The target is a DUF2249 domain-containing protein from Duganella; the sequence shown may be one domain of it.

Target sequence: MNSALAPGASSRLLDVGGLEPPEPMVRILEALDTLAPPERLRVLIDREPVPLYRILLRNGYQYHSAVTDEQRYQVTIWLADGA

Starting nanobody, with residues numbered sequentially along the chain: QVQLQESGGGLVQAGGSLRLSCAASERISDDYVVGWFRQGPGKEREFAAAIIFEVDVAYYADSVKGRFTISRDNDKNTVYLQMNSLKPDDTAVYYCAAGEYRIGRLTPGPENYEYWGQGTQVTVSS

Predicted complex (target, then binder):
């Protein structure tokens, strides 16, 4: 599927590859504290962060997960309208 | 209604350790964050540590990072705060608090927690 980024939208890159658990999750949650529309958070991570997805949706976020060419995951996160 | 009860406070010499417990009257939902706040003499209540159940992630105030560890035992509906290398400045009433976790609340102020315990005194002597 295509990127979740809209034309002209800003994005912030967060690369948490190579970090030991729980540090990747901590960094993601910290970044989300300051995320506001129209900014999107693009996360590069070694393992798919499946536990994060339910908390994102419950808090009004949406996400798109894809495997990169380097067999890492890119998860793009943004706050849905009306949240 | 969740009722929280702290225990494990007391008097300890500087450099010593204590483990605080926060027992909940019923199972705490995975949607919850449980945190420890403390209020020293003449000071405002301040955040110390929290654990986000859904992702099992712990957060710490800078003043306690590396010395305090928060953990949980789901079988006992209990959250622990292991406090090592205690200093006189750690003297405070320690409160357990619980509320639904919301993104943007990693180190939220006290107003973001719905349930509070009565507090347990920790006194660290020189």
């Amino acid at each position: 599927m295509n990127s979740a980024l809209a034309p002209g939208a800003s994005s912030r890159l967060l690369d948490v590859g190579g970090l030991e658990p729980p540090e990747p999750m901590v960094r993601i949650l910290e970044a989300l504290d300051t995320l506001a529309p129209p900014e999107r958070l693009r996360v590069l991570i070694d393992r798919e962060p499946v536990p994060l997805y339910r908390i994102l949706l419950r808090n009004g976020y949406q996400y798109h997960s894809a495997v990169t060419d380097e067999q890492r995951y890119q998860v793009t996160i943004w706050l849905a309208d009306g949240a | 209604q969740v009722q929280l009860q702290e225990s494990g406070g007391g008097l300890v010499q500087a450099g010593g350790s204590l483990r605080l417990s926060c027992a909940a009257s019923e199972r705490i939902s995975d949607d919850y964050v449980v945190g420890w706040f403390r209020q020293g003499p003449g000071k405002e209540r301040e955040f110390a540590a929290a654990i986000i159940f859904e992702v099992d992630v712990a957060y710490y105030a800078d003043s306690v990072k590396g010395r305090f560890t928060i953990s949980r035992d789901n079988d006992k509906n209990t959250v622990y705060l292991q406090m090592n290398s205690l200093k006189p400045d750690d003297t405070a009433v320690y409160y357990c608090a619980a509320g639904e976790y919301r993104i943007g609340r990693l180190t939220p102020g006290p107003e973001n927690y719905e349930y509070w315990g009565q507090g347990t005194q920790v006194t660290v002597s020189s």

No binding was measured in this study: the structures, and every effect described below, were computed by a structure prediction model.

## Step 1: position 102

The first mutation was R to K at position 102, in the nanobody's CDR3, and the calculation put it level with the starting design. R102 had only grazed the target's N59, and K102 did the same. Both side chains are long and positively charged, which probably explains why so little changed. The starting design remained the current lead.

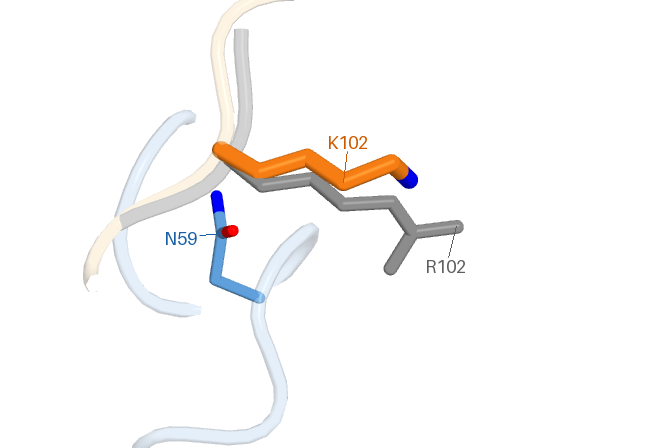
R to K at position 102 of the nanobody, with the old side chain in gray, the new one in orange and the target's N59 in blue. In every panel, a dashed line is a polar contact in that particular model; the text counts only contacts that most of the models share.

## Step 2: position 103

Next came I to E at position 103, also in CDR3, and the design was predicted to bind far worse. In the lead, I103 sat against the target's L32, L56, N59 and Y61, while its backbone hydrogen-bonded to N59. With E103 the model could not settle on a placement, so there were no new contacts to read. A likely reason is that a charged side chain is poorly suited to a largely apolar pocket. The mutation was dropped.

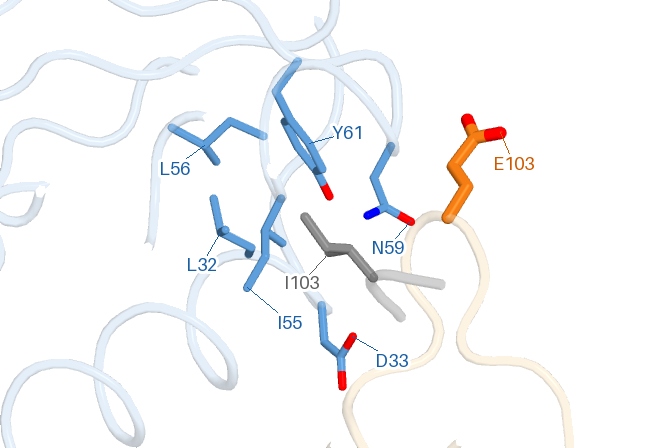
I to E at position 103, shown with the target's L32, D33, I55, L56, N59 and Y61.

## Step 3: positions 58, 106 and 107

Three mutations were made together: A to G at position 58 in CDR2, and L to P at position 106 and T to V at position 107 in CDR3. The trio was favored by the calculation and became the current lead. The contacts do not explain why. G58 brushed the target's V26 just as A58 had, and position 107 had no steady contact before or after. L106 had rested on the target's L29, whereas P106 made only slight contact with D33. The gain belongs to the set, since none of the three was tested alone.

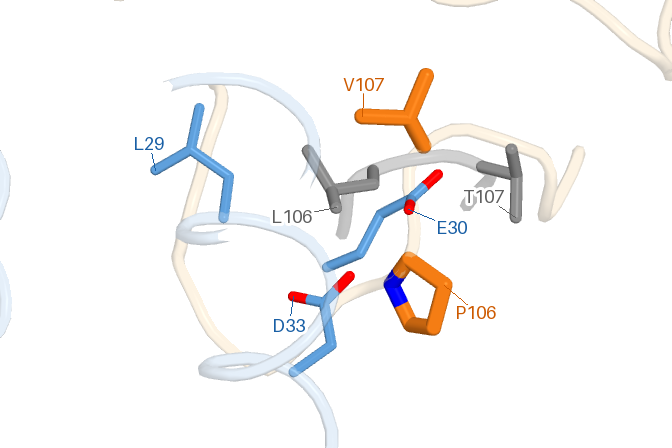
L to P at position 106 and T to V at position 107, near the target's L29, E30 and D33.

## Step 4: position 104

G to Y at position 104, in CDR3, was predicted to bind worse, so the lead stood. G104 has no side chain to speak of, and its backbone hydrogen-bonded to the target's D33. Y104 lost that bond and lay against the target's L79 instead. The bulk of the new side chain may have been incompatible with the close backbone approach, and the contact with L79 did not make up for it in the model.

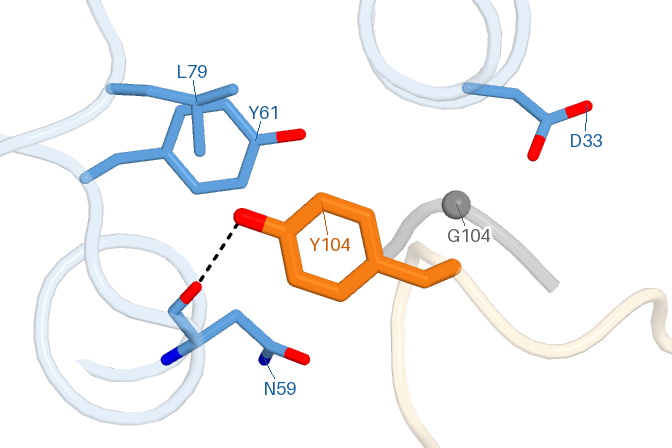
G to Y at position 104, with the target's D33, N59, Y61 and L79.

## Step 5: position 54

At position 54, in CDR2, E was changed to I, and the modelled interface deteriorated badly. E54 had formed salt bridges with the target's R54 and R58 while also touching I55. I54 kept I55 and added P51, but it reached neither arginine. Nearby, the nanobody's V55 lost P51 and I55, and V57 lost M25, although D31 gained contact with R54. Losing touch with both arginines is a plausible cause of the drop. E54 was retained in the lead.

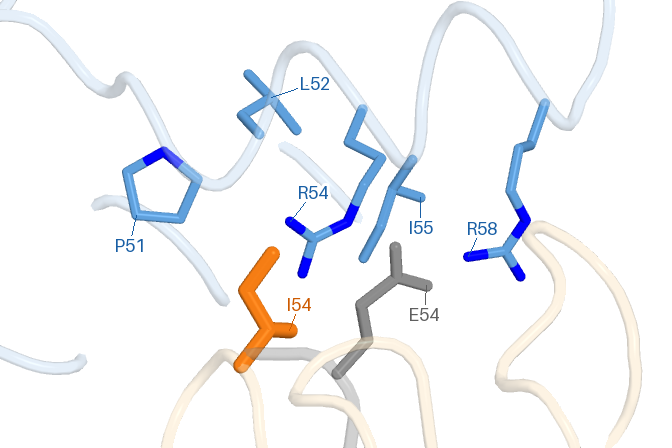
E to I at position 54 of the nanobody, with the target's P51, L52, R54, I55 and R58.

## Step 6: positions 59, 100 and 101

This step combined Y to W at position 59 in CDR2 with E to L at position 100 and Y to R at position 101 in CDR3. The model saw no real difference from the lead, which was kept.

The contacts were traded rather than simply lost. W59 held the target's V26 and E30 and added L29. L100 gave up a salt bridge with R58. R101 gave up I55 and a backbone hydrogen bond to R58, but formed a salt bridge with D33, a natural pairing of opposite charges. The nanobody's K65 also gained a salt bridge with E23, while D31, E54 and V55 each lost a contact. Gains and losses may have roughly cancelled.

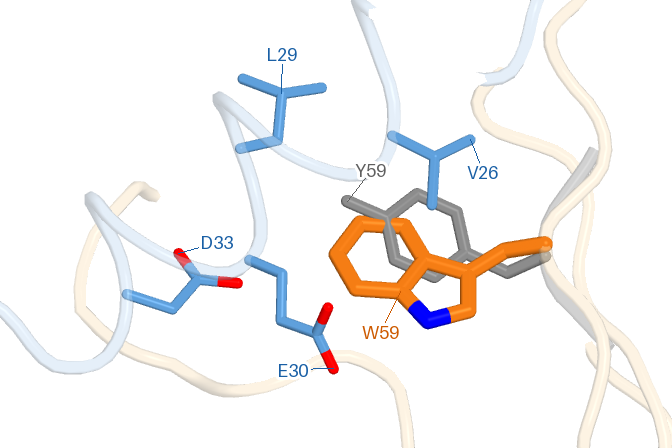
Y to W at position 59, beside the target's V26, L29, E30 and D33.

## Step 7: position 101

Y to E at position 101 was tested alone, and the design became far less likely to bind, by the model. Y101 had rested on the target's I55, and its backbone had hydrogen-bonded to R58. No trustworthy placement emerged for E101. The negative charge could in principle have suited R58, but it offers a poor partner for apolar I55, which may be what mattered. The lead was unchanged.

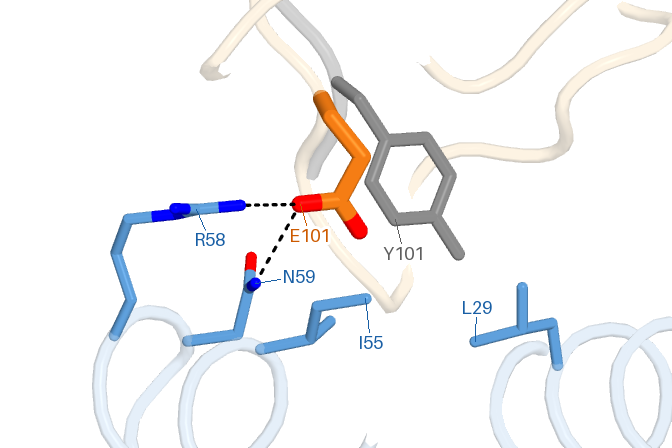
Y to E at position 101, with the target's L29, I55, R58 and N59.

## Step 8: positions 54, 58 and 101

E to W at position 54, G to W at position 58 and Y to Q at position 101 were introduced together. The calculation strongly disfavored the result, and the lead stayed. E54 had bridged the target's R54 and R58, G58 had only skimmed V26, and Y101 had covered I55. None of the replacements could be placed with confidence. Two bulky tryptophans in CDR2 may have been hard to accommodate, but the three effects cannot be separated.

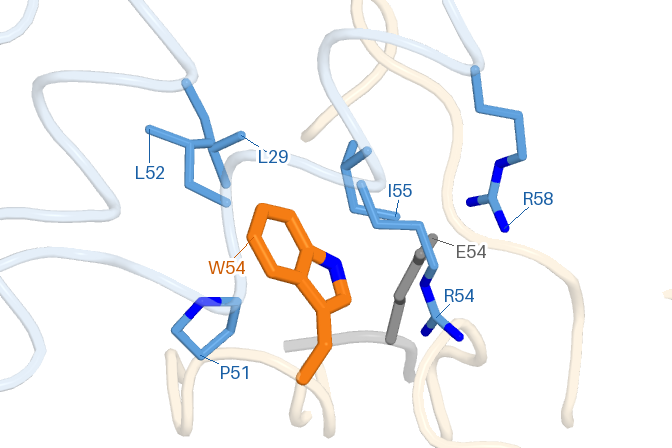
E to W at position 54, with the target's L29, P51, L52, R54, I55 and R58.

## Step 9: position 59

Here Y to W at position 59 was made by itself. It was predicted to bind better and became the current lead. Y59 had touched the target's V26 and E30; W59 kept both and added L29, and the nanobody's P106 now settled against D33. The larger aromatic surface of tryptophan probably covers more of this mostly apolar patch. The same mutation had brought no net gain in step 6, which suggests that the changes at 100 and 101, taken together, had offset it.

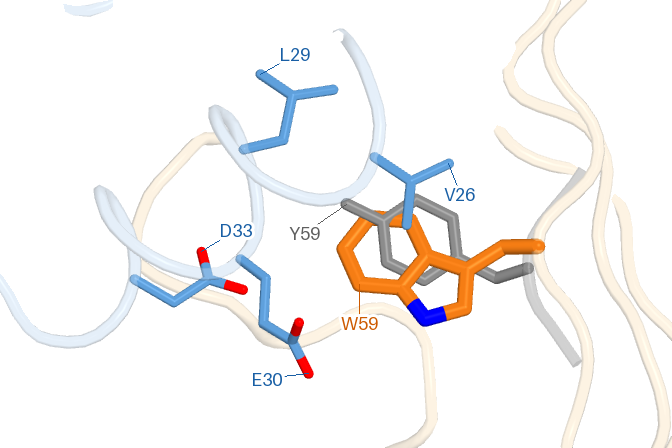
Y to W at position 59 as a single change, with the target's V26, L29, E30 and D33.

## Step 10: positions 57, 103 and 104

V to I at position 57 in CDR2 was joined by I to V at position 103 and G to I at position 104 in CDR3. Predicted binding fell sharply, and the lead was kept. I57 held the target's P22 and M25 as before. V103 kept L32, N59, Y61 and its backbone hydrogen bond to N59, but no longer reached I55. I104 lost the backbone bond to D33, and P106 let go of D33 too. This weakened hold on D33 may have contributed, though the set does not show which mutation was to blame.

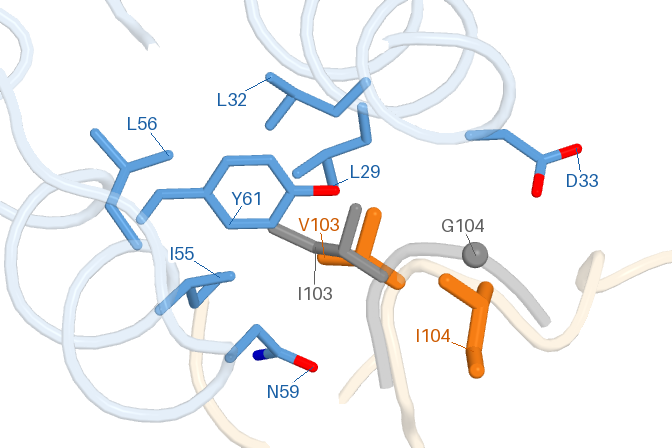
I to V at position 103 and G to I at position 104, with the target's L29, L32, D33, I55, L56, N59 and Y61.

## Step 11: positions 55, 101 and 103

V to S at position 55 in CDR2, Y to F at position 101 and I to R at position 103 were tried as a group, and the outcome was a far worse prediction. In the lead, V55 lay on the target's P51 and I55, Y101 on I55, and I103 on L32, I55, N59 and Y61. The model gave no reliable position for any replacement. Two of the three put polar or charged groups where apolar ones had been, a probable source of trouble. The lead carried on.

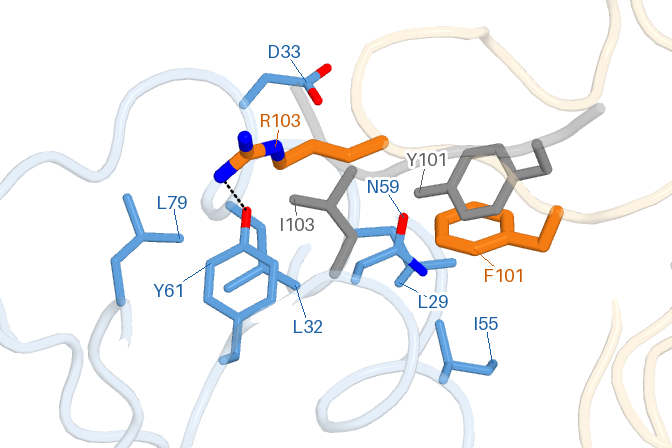
Y to F at position 101 and I to R at position 103, with the target's L29, L32, D33, I55, N59, Y61 and L79.

## Step 12: positions 59, 101 and 103

W to M at position 59, Y to F at position 101 and I to R at position 103 were combined, and again the modelled interface was much poorer. This time the contacts were visible. M59 merely grazed the target's E30, having lost V26 and L29. F101 kept I55 and the backbone bond to R58, and added L29. R103 hydrogen-bonded to N59 and touched Y61 and L79, but gave up L32 and I55. The nanobody's D31 gained a salt bridge with R54, while G104 and P106 lost D33. Extra polar contacts apparently did not repay the apolar ones lost. The lead stayed in place.

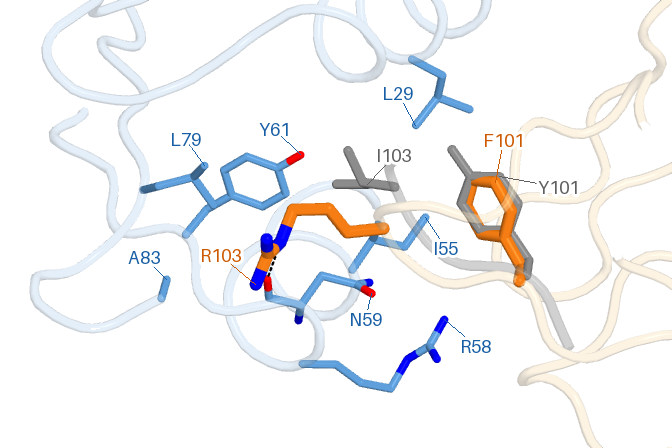
Y to F at position 101 and I to R at position 103, here with the target's L29, I55, R58, N59, Y61, L79 and A83.

## Step 13: positions 57, 100 and 102

V to T at position 57, E to R at position 100 and R to N at position 102 left the prediction about where it was, so the lead was not replaced. T57 kept the target's M25 but lost P22. Position 100 had no steady contact with either residue. N102 gained a hydrogen bond to R58 and fuller contact with N59. The small loss and the small gain may have balanced.

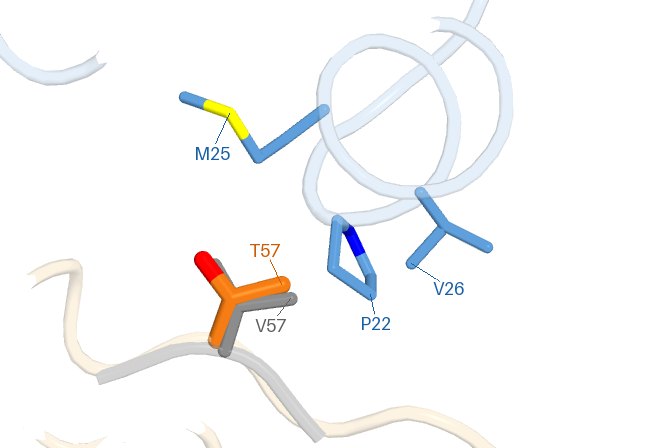
V to T at position 57, near the target's P22, M25 and V26.

## Step 14: positions 101, 102 and 106

With Y to F at position 101, R to H at position 102 and P to L at position 106, the design was predicted to bind far worse, and the lead held. F101 preserved both the contact with the target's I55 and the backbone bond to R58. H102 lightly touched R58 and N59. L106 lost D33, while D31 gained a salt bridge with R54. These modest shifts do not account for so large a drop.

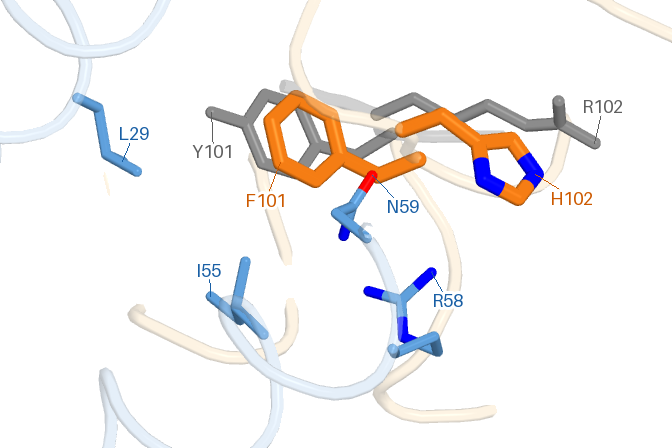
Y to F at position 101 and R to H at position 102, with the target's L29, I55, R58 and N59.

## Step 15: positions 54, 55 and 103

E to F at position 54, V to P at position 55 and I to N at position 103 were made together, and the calculation came down heavily against them. All three positions had been in firm contact: E54 with the target's R54, I55 and R58, V55 with P51 and I55, and I103 with L32, I55, N59 and Y61. None of the new residues was confidently placed. Polar N103 is a doubtful match for the apolar pocket, but its share of the loss is unknown. The lead was retained.

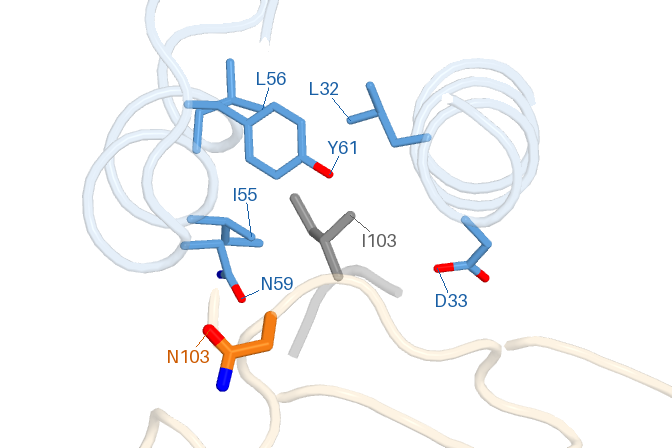
I to N at position 103, with the variant laid onto the earlier design's pose, near the target's L32, D33, I55, L56, N59 and Y61.

## Step 16: positions 54, 102 and 109

E to M at position 54, R to K at position 102 and G to D at position 109 gave a better prediction, and the combination became the current lead. M54 gave up the salt bridges but lay against the target's R54, I55 and R58. Its long, flexible, apolar side chain can plausibly cover I55 and the carbon-rich stems of the arginines together, whereas I54 in step 5 had reached neither arginine. K102 still only grazed N59, and position 109 had no steady contact. M54 is the one visible change, but it was not tested alone.

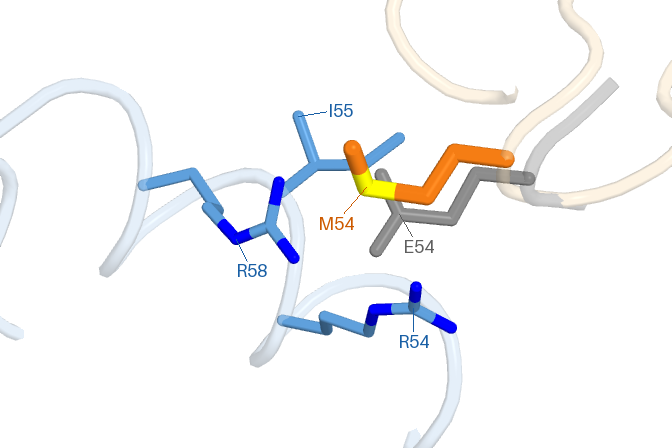
E to M at position 54 of the nanobody, with the target's R54, I55 and R58.

## Step 17: positions 29, 55 and 110

S to T at position 29 in CDR1, V to G at position 55 in CDR2 and P to E at position 110 in CDR3 came next. The model rated the trio far below the lead, which was kept. Only V55 had been in steady contact, resting on the target's P51 and I55. No confident placement was found for the new residues. Glycine removes the apolar side chain that covered those two residues, a possible reason, though the other mutations cannot be excluded.

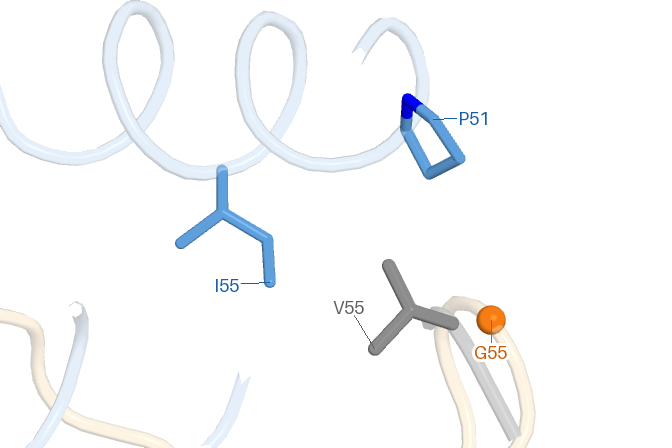
V to G at position 55, with the variant laid onto the earlier design's pose, near the target's P51 and I55.

## Step 18: position 99

G to S at position 99, in CDR3, was predicted to make no appreciable difference, and the lead was left as it was. Neither residue had steady contact with the target, which fits the flat result.

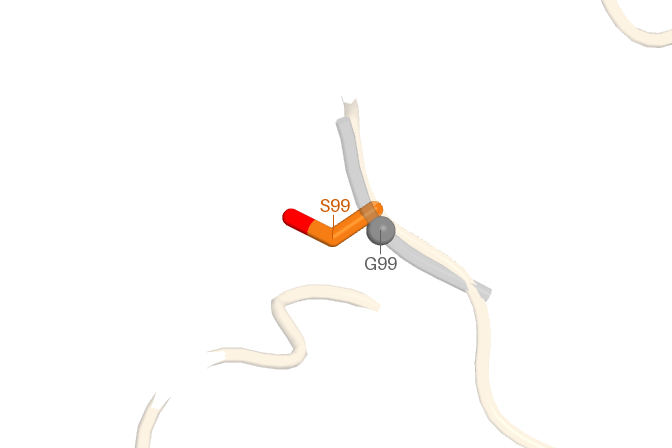
G to S at position 99, where no target residue lies close enough to be drawn.

## The best design

The best design was the one from step 16. It carries M54, G58, W59, K102, P106, V107 and D109, and was predicted to bind far better than the starting nanobody.

Final nanobody: QVQLQESGGGLVQAGGSLRLSCAASERISDDYVVGWFRQGPGKEREFAAAIIFMVDVGWYADSVKGRFTISRDNDKNTVYLQMNSLKPDDTAVYYCAAGEYKIGRPVPDPENYEYWGQGTQVTVSS

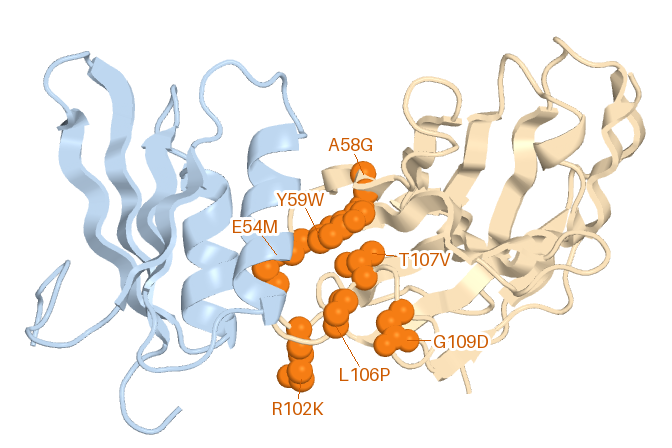
The whole final complex, with the target in pale blue, the nanobody in pale orange and the side chains that differ from the start as orange spheres.

## What this target wants from a binder

The predictions favor an apolar side chain at position 103, set among the target's L32, I55, N59 and Y61. I was best there: E alone was far worse, and every set containing V, R or N also fell sharply. Position 59 favors a broad aromatic, with W ahead of Y over V26, L29 and E30.

Position 54 should stay in touch with R54, I55 and R58. E did this with charge and M by contact, while I lost both arginines. Position 55 seems to want V against P51 and I55, although S, P and G were tested only in groups. Position 101 favors Y on I55; E was far worse, and F appeared only in sets that failed in the model.

Position 104 is best left as G, whose backbone can bond to D33; Y was worse, and I came in a failing set. Positions 99 and 102 look tolerant, at least to G or S and to R or K. Above all, the predictions advise against placing a negative charge at 101 or 103, or bulk at 104.